# Designing a minibinder against an SRPBCC family protein

The target is an SRPBCC family protein from a Euryarchaeota archaeon.

Target sequence: MIRLQMEDVFPLSLEGLWELLHAHMDEGGLHEIHPSVLRGRLVREGGTVEYMGRTFPREKVVERAYRIGGRSVTTTWNYRIEPPDRYAYDVTFPNGSTIRFDNRYASAAGGTLVKTTAEISLKRIPPFVARWVVRRSLDRSDREDLAYSKRQIRS

Starting binder sequence: MKKKRLDFIFKKQINLIEYLAGLDKKTMEKIFEAMEEEMKEELGDKFDDDIKKLFKELKDIMSNIYN

Co-folded model of the target and the binder:
Amino acid sequence: MIRLQMEDVFPLSLEGLWELLHAHMDEGGLHEIHPSVLRGRLVREGGTVEYMGRTFPREKVVERAYRIGGRSVTTTWNYRIEPPDRYAYDVTFPNGSTIRFDNRYASAAGGTLVKTTAEISLKRIPPFVARWVVRRSLDRSDREDLAYSKRQIRS
Amino acid sequence: MKKKRLDFIFKKQINLIEYLAGLDKKTMEKIFEAMEEEMKEELGDKFDDDIKKLFKELKDIMSNIYN
Repeated sequence: MIRLQMEDVFPLSLEGLWELLHAHMDEGGLHEIHPSVLRGRLVREGGTVEYMGRTFPREKVVERAYRIGGRSVTTTWNYRIEPPDRYAYDVTFPNGSTIRFDNRYASAAGGTLVKTTAEISLKRIPPFVARWVVRRSLDRSDREDLAYSKRQIRS
Repeated sequence: MKKKRLDFIFKKQINLIEYLAGLDKKTMEKIFEAMEEEMKEELGDKFDDDIKKLFKELKDIMSNIYN
């Protein structure tokens, strides 16, 4: 199992962040977030919590099918939603591998402090190999962040 | 009017999930090649035939997990 800790300050108020999360609770916002997803299906919701006059499910289970190359990969997402300070979920892949994200939020200067713990368990793979898998994904993400920043500066 | 996008909040999380969903034999082979090359650089002469054999065995096992 690989554990990562990440933090950032997102330039939205805590309330603004939760408005955005609420607006994208259904599958309607999925294409803006996950362009590789073929479909999403709400399996169930459980419980409710009220925040800012909005109703959030406490728990939600969603199936999402990804198109990767010429194949479809169906994942199961299990959410725990605890406004204003926690938005957590795990993803189960077809081979039984999992990734868990625990996102913790607090108001901060400049917006919202986001602290994330990620826990990755790749089935039948030693942790040192799994670390390299994760490193390769993060290296790709960092290259994309740099390209985006360059475009913002030039504009 | 700038559109607020949830992908900026979850970009790294989304990228990692998509990468894991896309793991296949070819991708795993590339990862093992990168691991071996970095280990050769770190160990130099200490990267011996026993370590080479270990990487070969691991590559074979892990490749059989993925298509």

All structures and binding effects here come from computation rather than measurement.

## The first helix and its neighbours

Is predicted binding weaker or stronger when the binder swaps Leu16 to Glu and Ile65 to Trp? Far weaker. In the starting design, the initial baseline, first-helix Leu16 rests against target Ile99, and third-helix Ile65 against target Arg124. The variant cannot be placed reliably. Burying a charge among hydrophobic residues is a plausible cause, though the bulky tryptophan may contribute.

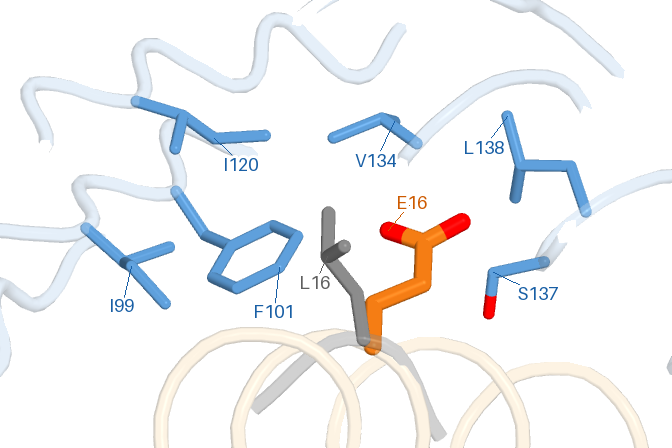
Leu16 to Glu near target Ile99 and Ile120, with the old side chain gray, the new one orange and target residues blue. Throughout, dashed lines are the polar contacts of just the one model drawn; the description keeps to bonds found in a majority of the models.

Would Phe8 to Pro with Lys11 to Arg be expected to raise or lower binding? Raise it, most likely, and this becomes the baseline. Where lysine only brushes target Glu144 and Asp145, arginine forms salt bridges with both. Proline gives up phenylalanine's contact with target Tyr148 but may suit the start of the helix. Either swap could be responsible.

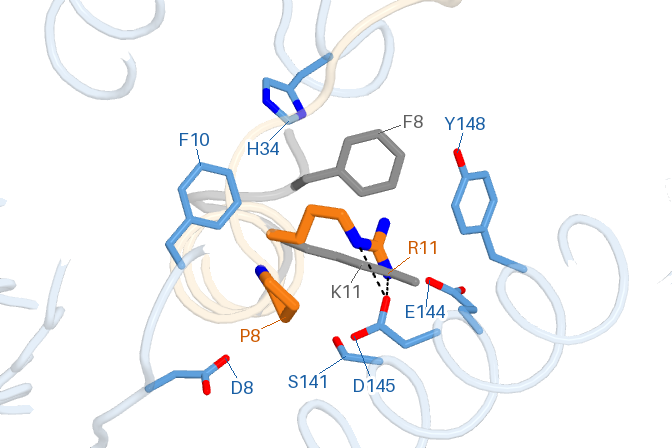
Lys11 to Arg and Phe8 to Pro, with target Glu144, Asp145 and Tyr148.

Is the variant with Lys12 to Arg and Leu20 to Arg predicted to bind more strongly? No, it appears much weaker, with no dependable binding position. In the baseline, binder Lys12 pairs with target Asp142, while binder Leu20 nestles among target Phe93, Ile99 and Leu122. The first swap preserves charge, so the arginine in hydrophobic surroundings is the likelier problem.

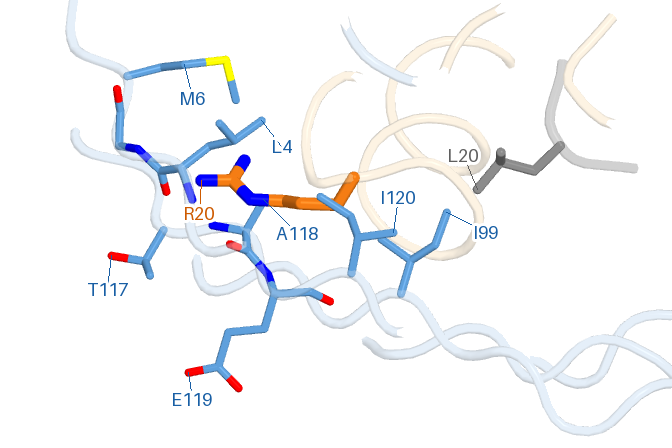
Leu20 to Arg, overlaid on the earlier design's pose, near target Ile99 and Ile120.

Would Lys12 to Ile with Ile31 to Arg compromise the binder's modelled hold? Yes, probably severely. Position 12 trades its salt bridge to target Asp142 for contact with target Tyr148. On the second helix, position 31 lets go of target Val133 and Arg136, perhaps because the two arginines repel each other.

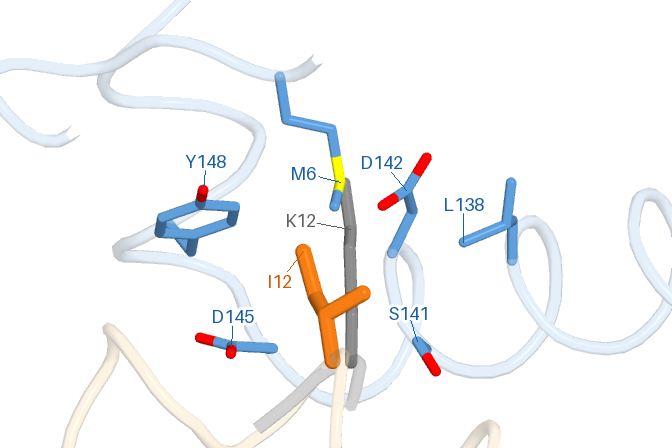
Lys12 to Ile, with target Leu138, Asp142 and Tyr148.

Is predicted binding gained or reduced with Ile17 to Lys, Gly22 to Asn and Glu38 to Asp? Greatly reduced, and no convincing complex emerges. Baseline Ile17 fills a largely aromatic pocket of target Tyr66, Trp77, Val91, Phe93 and Phe101, probably a poor home for lysine's charge. Shortening binder Glu38 could also strain its salt bridge to target Arg135.

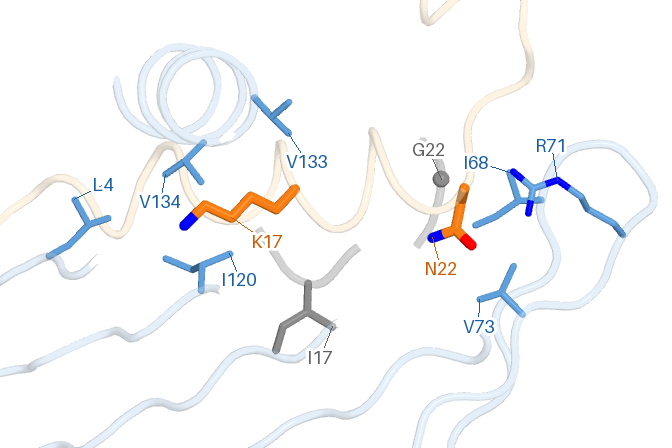
Ile17 to Lys and Gly22 to Asn, overlaid on the earlier design's pose, with target Ile68, Arg71 and Val133.

Are Ile17 to Met and Ile65 to Leu tolerated without loss of computed affinity? Yes, it is about unchanged, and the baseline stays. Methionine keeps the pocket contacts and also reaches target Tyr89, while leucine still leans on target Arg124. Both sites seem to accept another hydrophobic side chain of similar size.

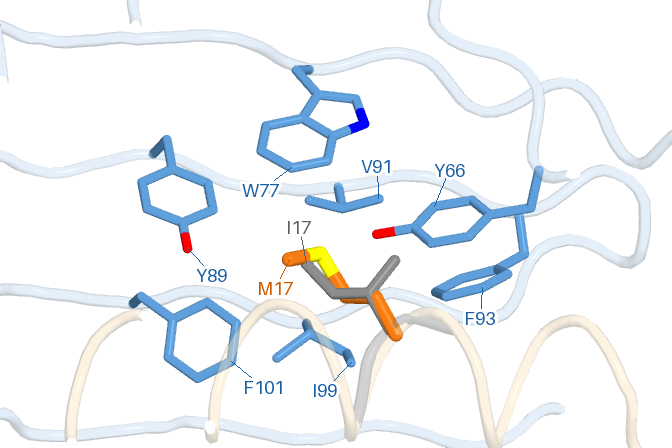
Ile17 to Met among target Tyr66, Trp77, Tyr89 and Phe101.

## Along the target's helix and sheet

Should the binder be weaker or stronger with Tyr19 to Leu and Tyr66 to Phe? Weaker, by prediction. Binder Tyr19 lies across Val133, Ser137 and Arg140 of a target helix, which the smaller leucine only grazes. Near the binder's tail, position 66 loses its hydroxyl and its steady contact with target Ile125. Either loss could matter.

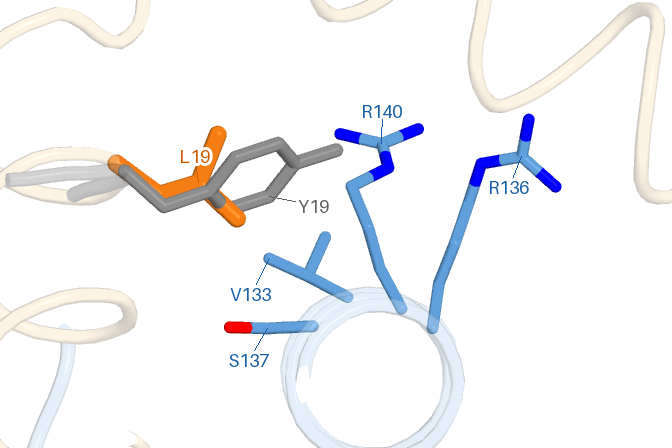
Tyr19 to Leu beside target Val133, Ser137 and Arg140.

Would Met35 to Leu with Ile65 to Val be expected to raise or lower binding? Lower it, most likely. Position 35 still meets target Phe128 and Trp132, and position 65 still meets target Arg124, so the direct contacts do not explain the drop. Elsewhere some contacts form while others lapse, including that of binder Met62 with target Pro126.

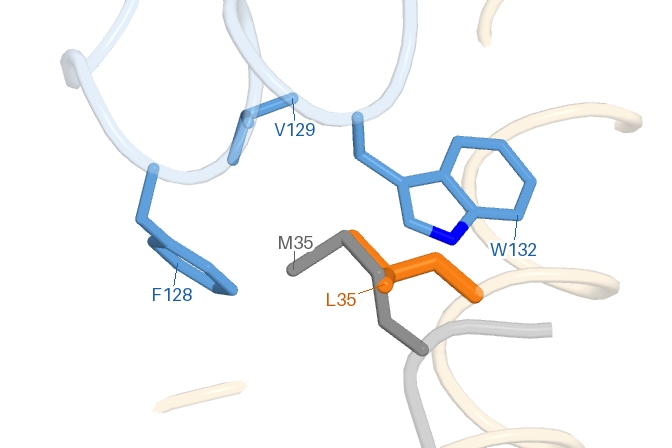
Met35 to Leu against target Phe128, Val129 and Trp132.

Is the variant with Leu6 to Trp and Gln13 to Tyr predicted to bind more strongly? No, it appears far weaker, and its placement is uncertain. Baseline Gln13 hydrogen-bonds to Tyr89 and Asn103 in the target's sheet, an arrangement a large ring probably cannot reproduce. Tryptophan may also crowd the spot where binder Leu6 meets target Leu20 and His24.

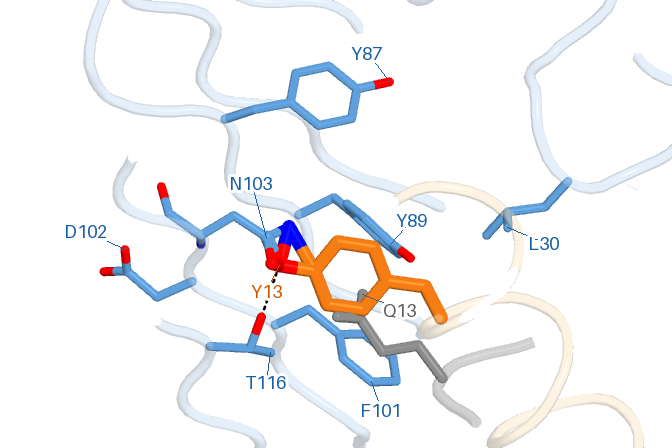
Gln13 to Tyr near target Tyr89, Phe101 and Asn103.

Would Arg5 to Glu with Leu16 to Ala compromise the predicted hold? Yes, it probably loosens. Reversing the charge at loop position 5 removes a salt bridge to target Asp145 and contact with target Tyr148. Alanine seems too short to replace leucine against target Ile99, Ile120 and Val134. This step cannot separate the two costs.

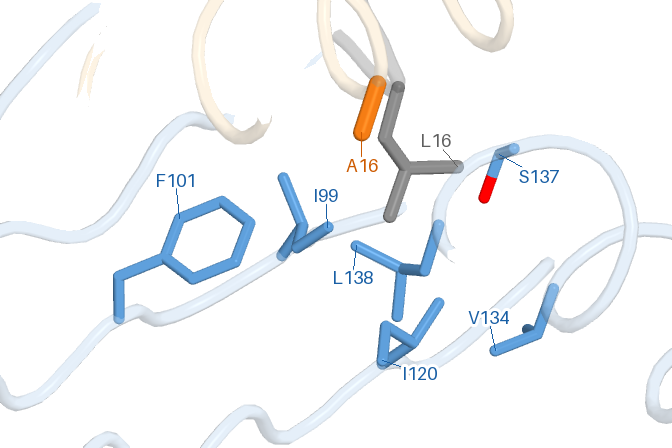
Leu16 to Ala, with target Ile99, Ile120 and Val134.

## The opening loop and first helix

Is modelled binding gained or reduced with Asp7 to Gly, Ile9 to Thr and Phe32 to Leu? Gained, and all three enter the baseline. The contacts offer no clear reason: glycine only skims target Phe10, threonine keeps just target Thr116 among isoleucine's partners, and leucine replaces phenylalanine against target Val129. Smaller side chains may let neighbours settle, since binder Lys12 now reaches target Met6 and binder Met35 reaches target Val129.

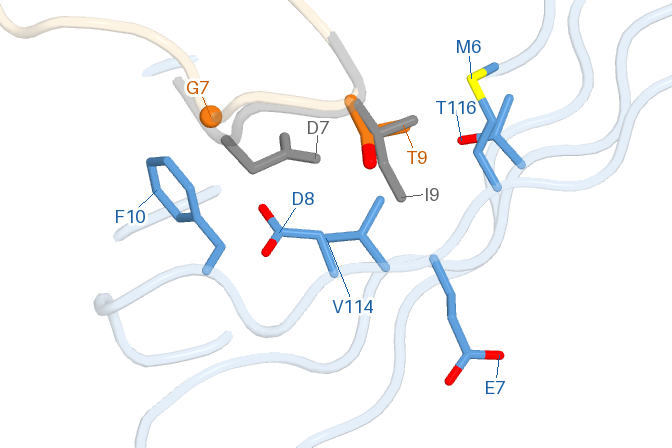
Ile9 to Thr and Asp7 to Gly near target Asp8, Phe10 and Thr116.

Are Lys12 to Arg, Ile17 to Thr and Tyr19 to Gln tolerated without loss of predicted affinity? Yes, it stays about level, though the swaps are not kept. Arginine pairs with target Asp145 as well as Asp142, threonine loses target Phe93 and Phe101, and glutamine preserves a hydrogen bond to target Arg136. Gains may offset losses. Tolerance of Arg12 here also points toward binder Arg20 as the earlier problem.

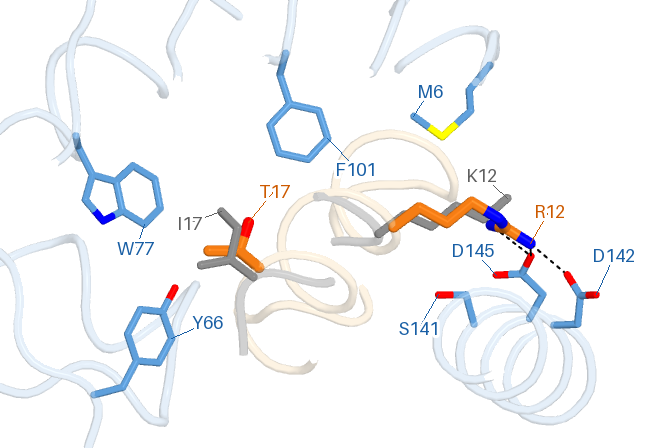
Ile17 to Thr and Lys12 to Arg, with target Trp77, Asp142 and Asp145.

Is computed binding weaker or stronger with Thr9 to Ile and Arg11 to Lys? Neither, so the baseline stands. Both swaps restore starting residues. Isoleucine regains broader contact with the target's sheet, including Met6 and Val114, while lysine loses the salt bridge to target Asp145. The effects may cancel, or both may be small.

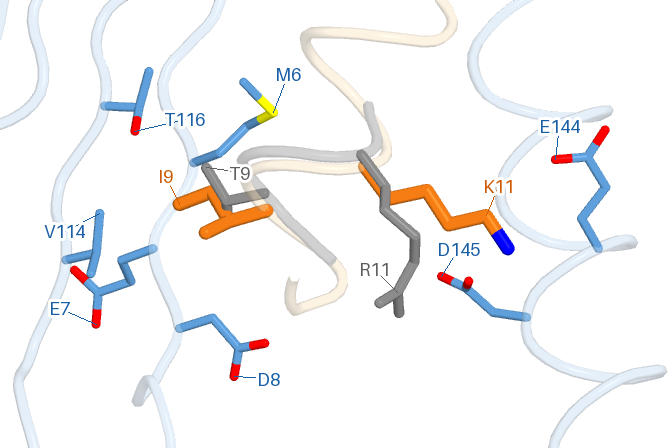
Thr9 to Ile and Arg11 to Lys, with target Met6, Val114 and Asp145.

Would Lys4 to His with Phe10 to Gln be expected to raise or lower binding? Raise it, most likely, and both join the baseline. Position 4 moves from target Leu20 to target Tyr148, while position 10 makes only glancing contact before and after. Binder Lys2 now meets target Glu32, and binder Lys3 forms a salt bridge with target Glu144, so a repositioned loop may explain the gain.

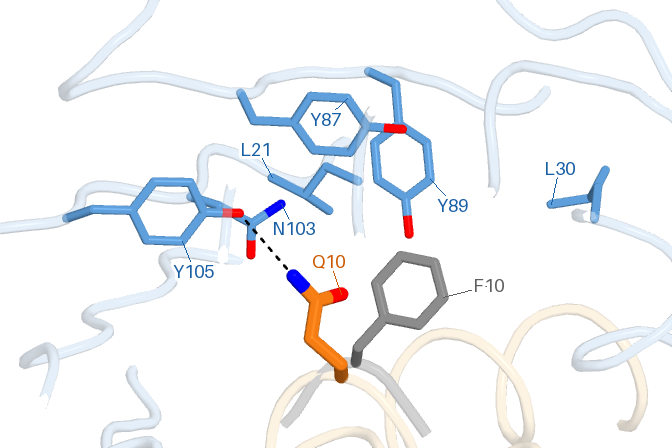
Phe10 to Gln near target Leu21, Tyr87 and Tyr105.

## Across the helices and loops

Is the variant with Glu42 to Lys and Ser63 to Ala predicted to bind more strongly? No, it appears comparable and is not carried forward. These positions on the second and third helices make no lasting contact with the target in either form, which probably explains why even a charge reversal matters little.

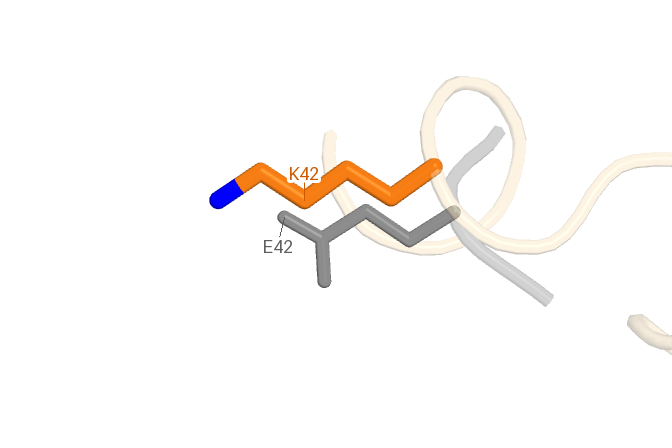
Glu42 to Lys, with no target residue close enough to draw.

Would Met1 to Ile with Ile65 to Arg compromise the modelled hold? Yes, it likely weakens. Position 1 only brushes target Tyr148 either way. Arginine stays against target Arg124 and adds a hydrogen bond to its backbone, but brings like charges together. That repulsion might contribute, as might the lost contact between binder Glu18 and target Tyr66.

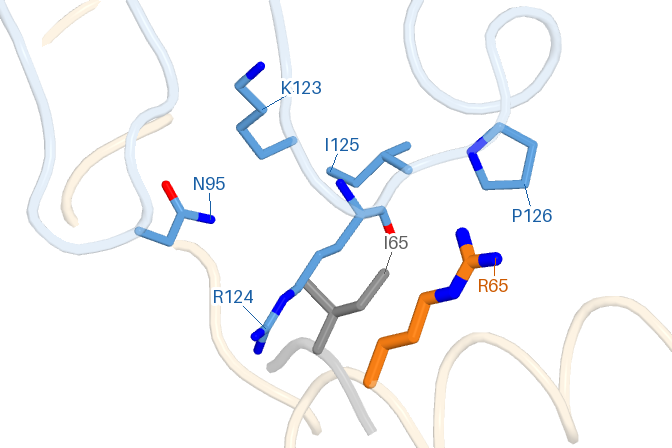
Ile65 to Arg beside target Lys123, Arg124 and Ile125.

Is predicted binding gained or reduced with Glu18 to Tyr and Met28 to Ile? Sharply reduced. Tyrosine adds contact with target His34 and Ile68 but loses the hydrogen bond to target Ser36, and isoleucine scarcely reaches target Val133. The binder's opening loop also changes partners, releasing target Glu32 and Glu144. The added packing apparently fails to repay these losses.

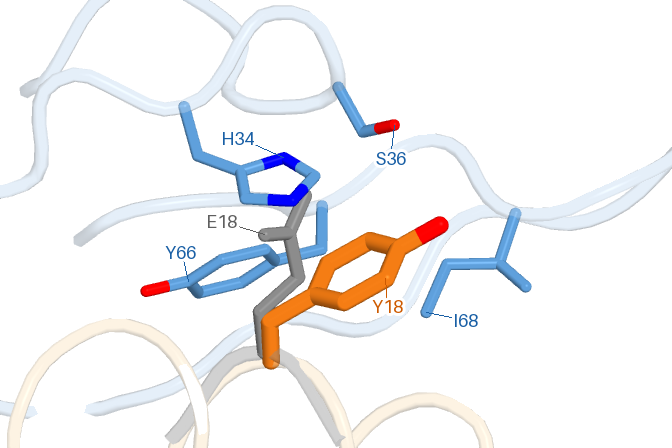
Glu18 to Tyr among target His34, Ser36, Tyr66 and Ile68.

Are Gln10 to Leu, Leu16 to Glu and Glu38 to Tyr tolerated without loss of computed affinity? No, much is lost, and the binder has no trustworthy placement. Baseline Leu16 touches target Ile99 and Ile120, and glutamate here again accompanies a steep drop, suggesting a buried charge. Tyrosine also cannot replace the salt bridge from binder Glu38 to target Arg135.

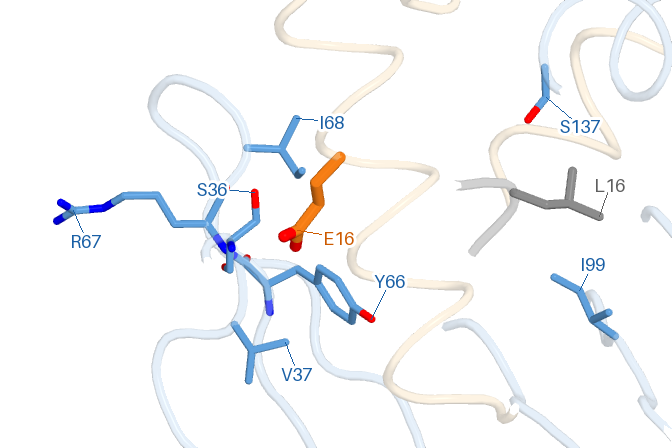
Leu16 to Glu, overlaid on the earlier design's pose, with target Tyr66, Ile99 and Ser137.

Is the binder predicted to be weaker or stronger with Met1 to Tyr, His4 to Trp and Leu23 to Glu? Far weaker. Tyrosine hardly engages, although tryptophan spreads over target Glu144, Asp145 and Tyr148. In the loop after the first helix, position 23 trades packing against target Val133 for a backbone hydrogen bond to target Arg71, and binder Ala21 leaves target Phe93. These hydrophobic losses may outweigh the gains.

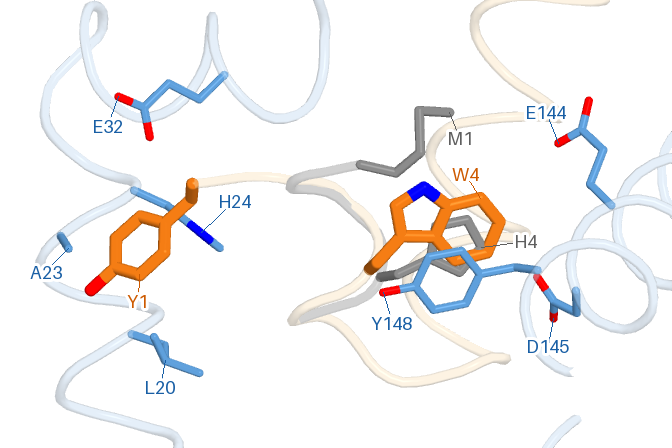
His4 to Trp and Met1 to Tyr, with target Glu32, Glu144 and Tyr148.

## The whole interface

The best design is predicted to bind far better than the start. It carries Lys4 to His, Asp7 to Gly, Phe8 to Pro, Ile9 to Thr, Phe10 to Gln, Lys11 to Arg and Phe32 to Leu.

Final binder sequence: MKKHRLGPTQRKQINLIEYLAGLDKKTMEKILEAMEEEMKEELGDKFDDDIKKLFKELKDIMSNIYN

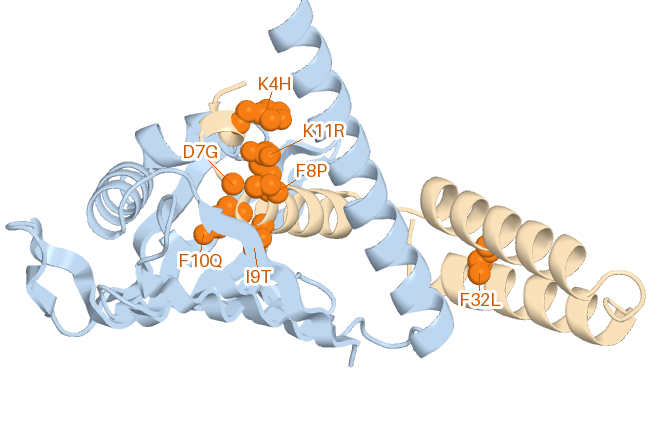
The final complex, with the target pale blue, the binder pale orange and side chains that differ from the start as orange spheres.

What does this target want from a binder? Because the swaps come in groups, each position's role is an inference. The predictions favor a first helix with hydrophobic Leu16, Ile17 and Leu20 facing the target's sheet, though position 17 also accepts methionine or threonine in the combinations tried. Around that core they favor hydrogen bonds from binder Gln13 and Glu18, a positive residue at 12 opposite target Asp142, and tyrosine or possibly glutamine at 19.

Along the target's helix, the predictions favor keeping the binder's nonpolar Leu23, Met28, Ile31 and Met35, with its Glu38 paired to target Arg135 and isoleucine or leucine at 65. Most of the retained swaps put smaller residues in the opening loop and first helical turn. The things to avoid are charges at binder positions 16, 17, 20, 23 and 31, large rings at 13 and 18, and a positive side chain beside target Arg124.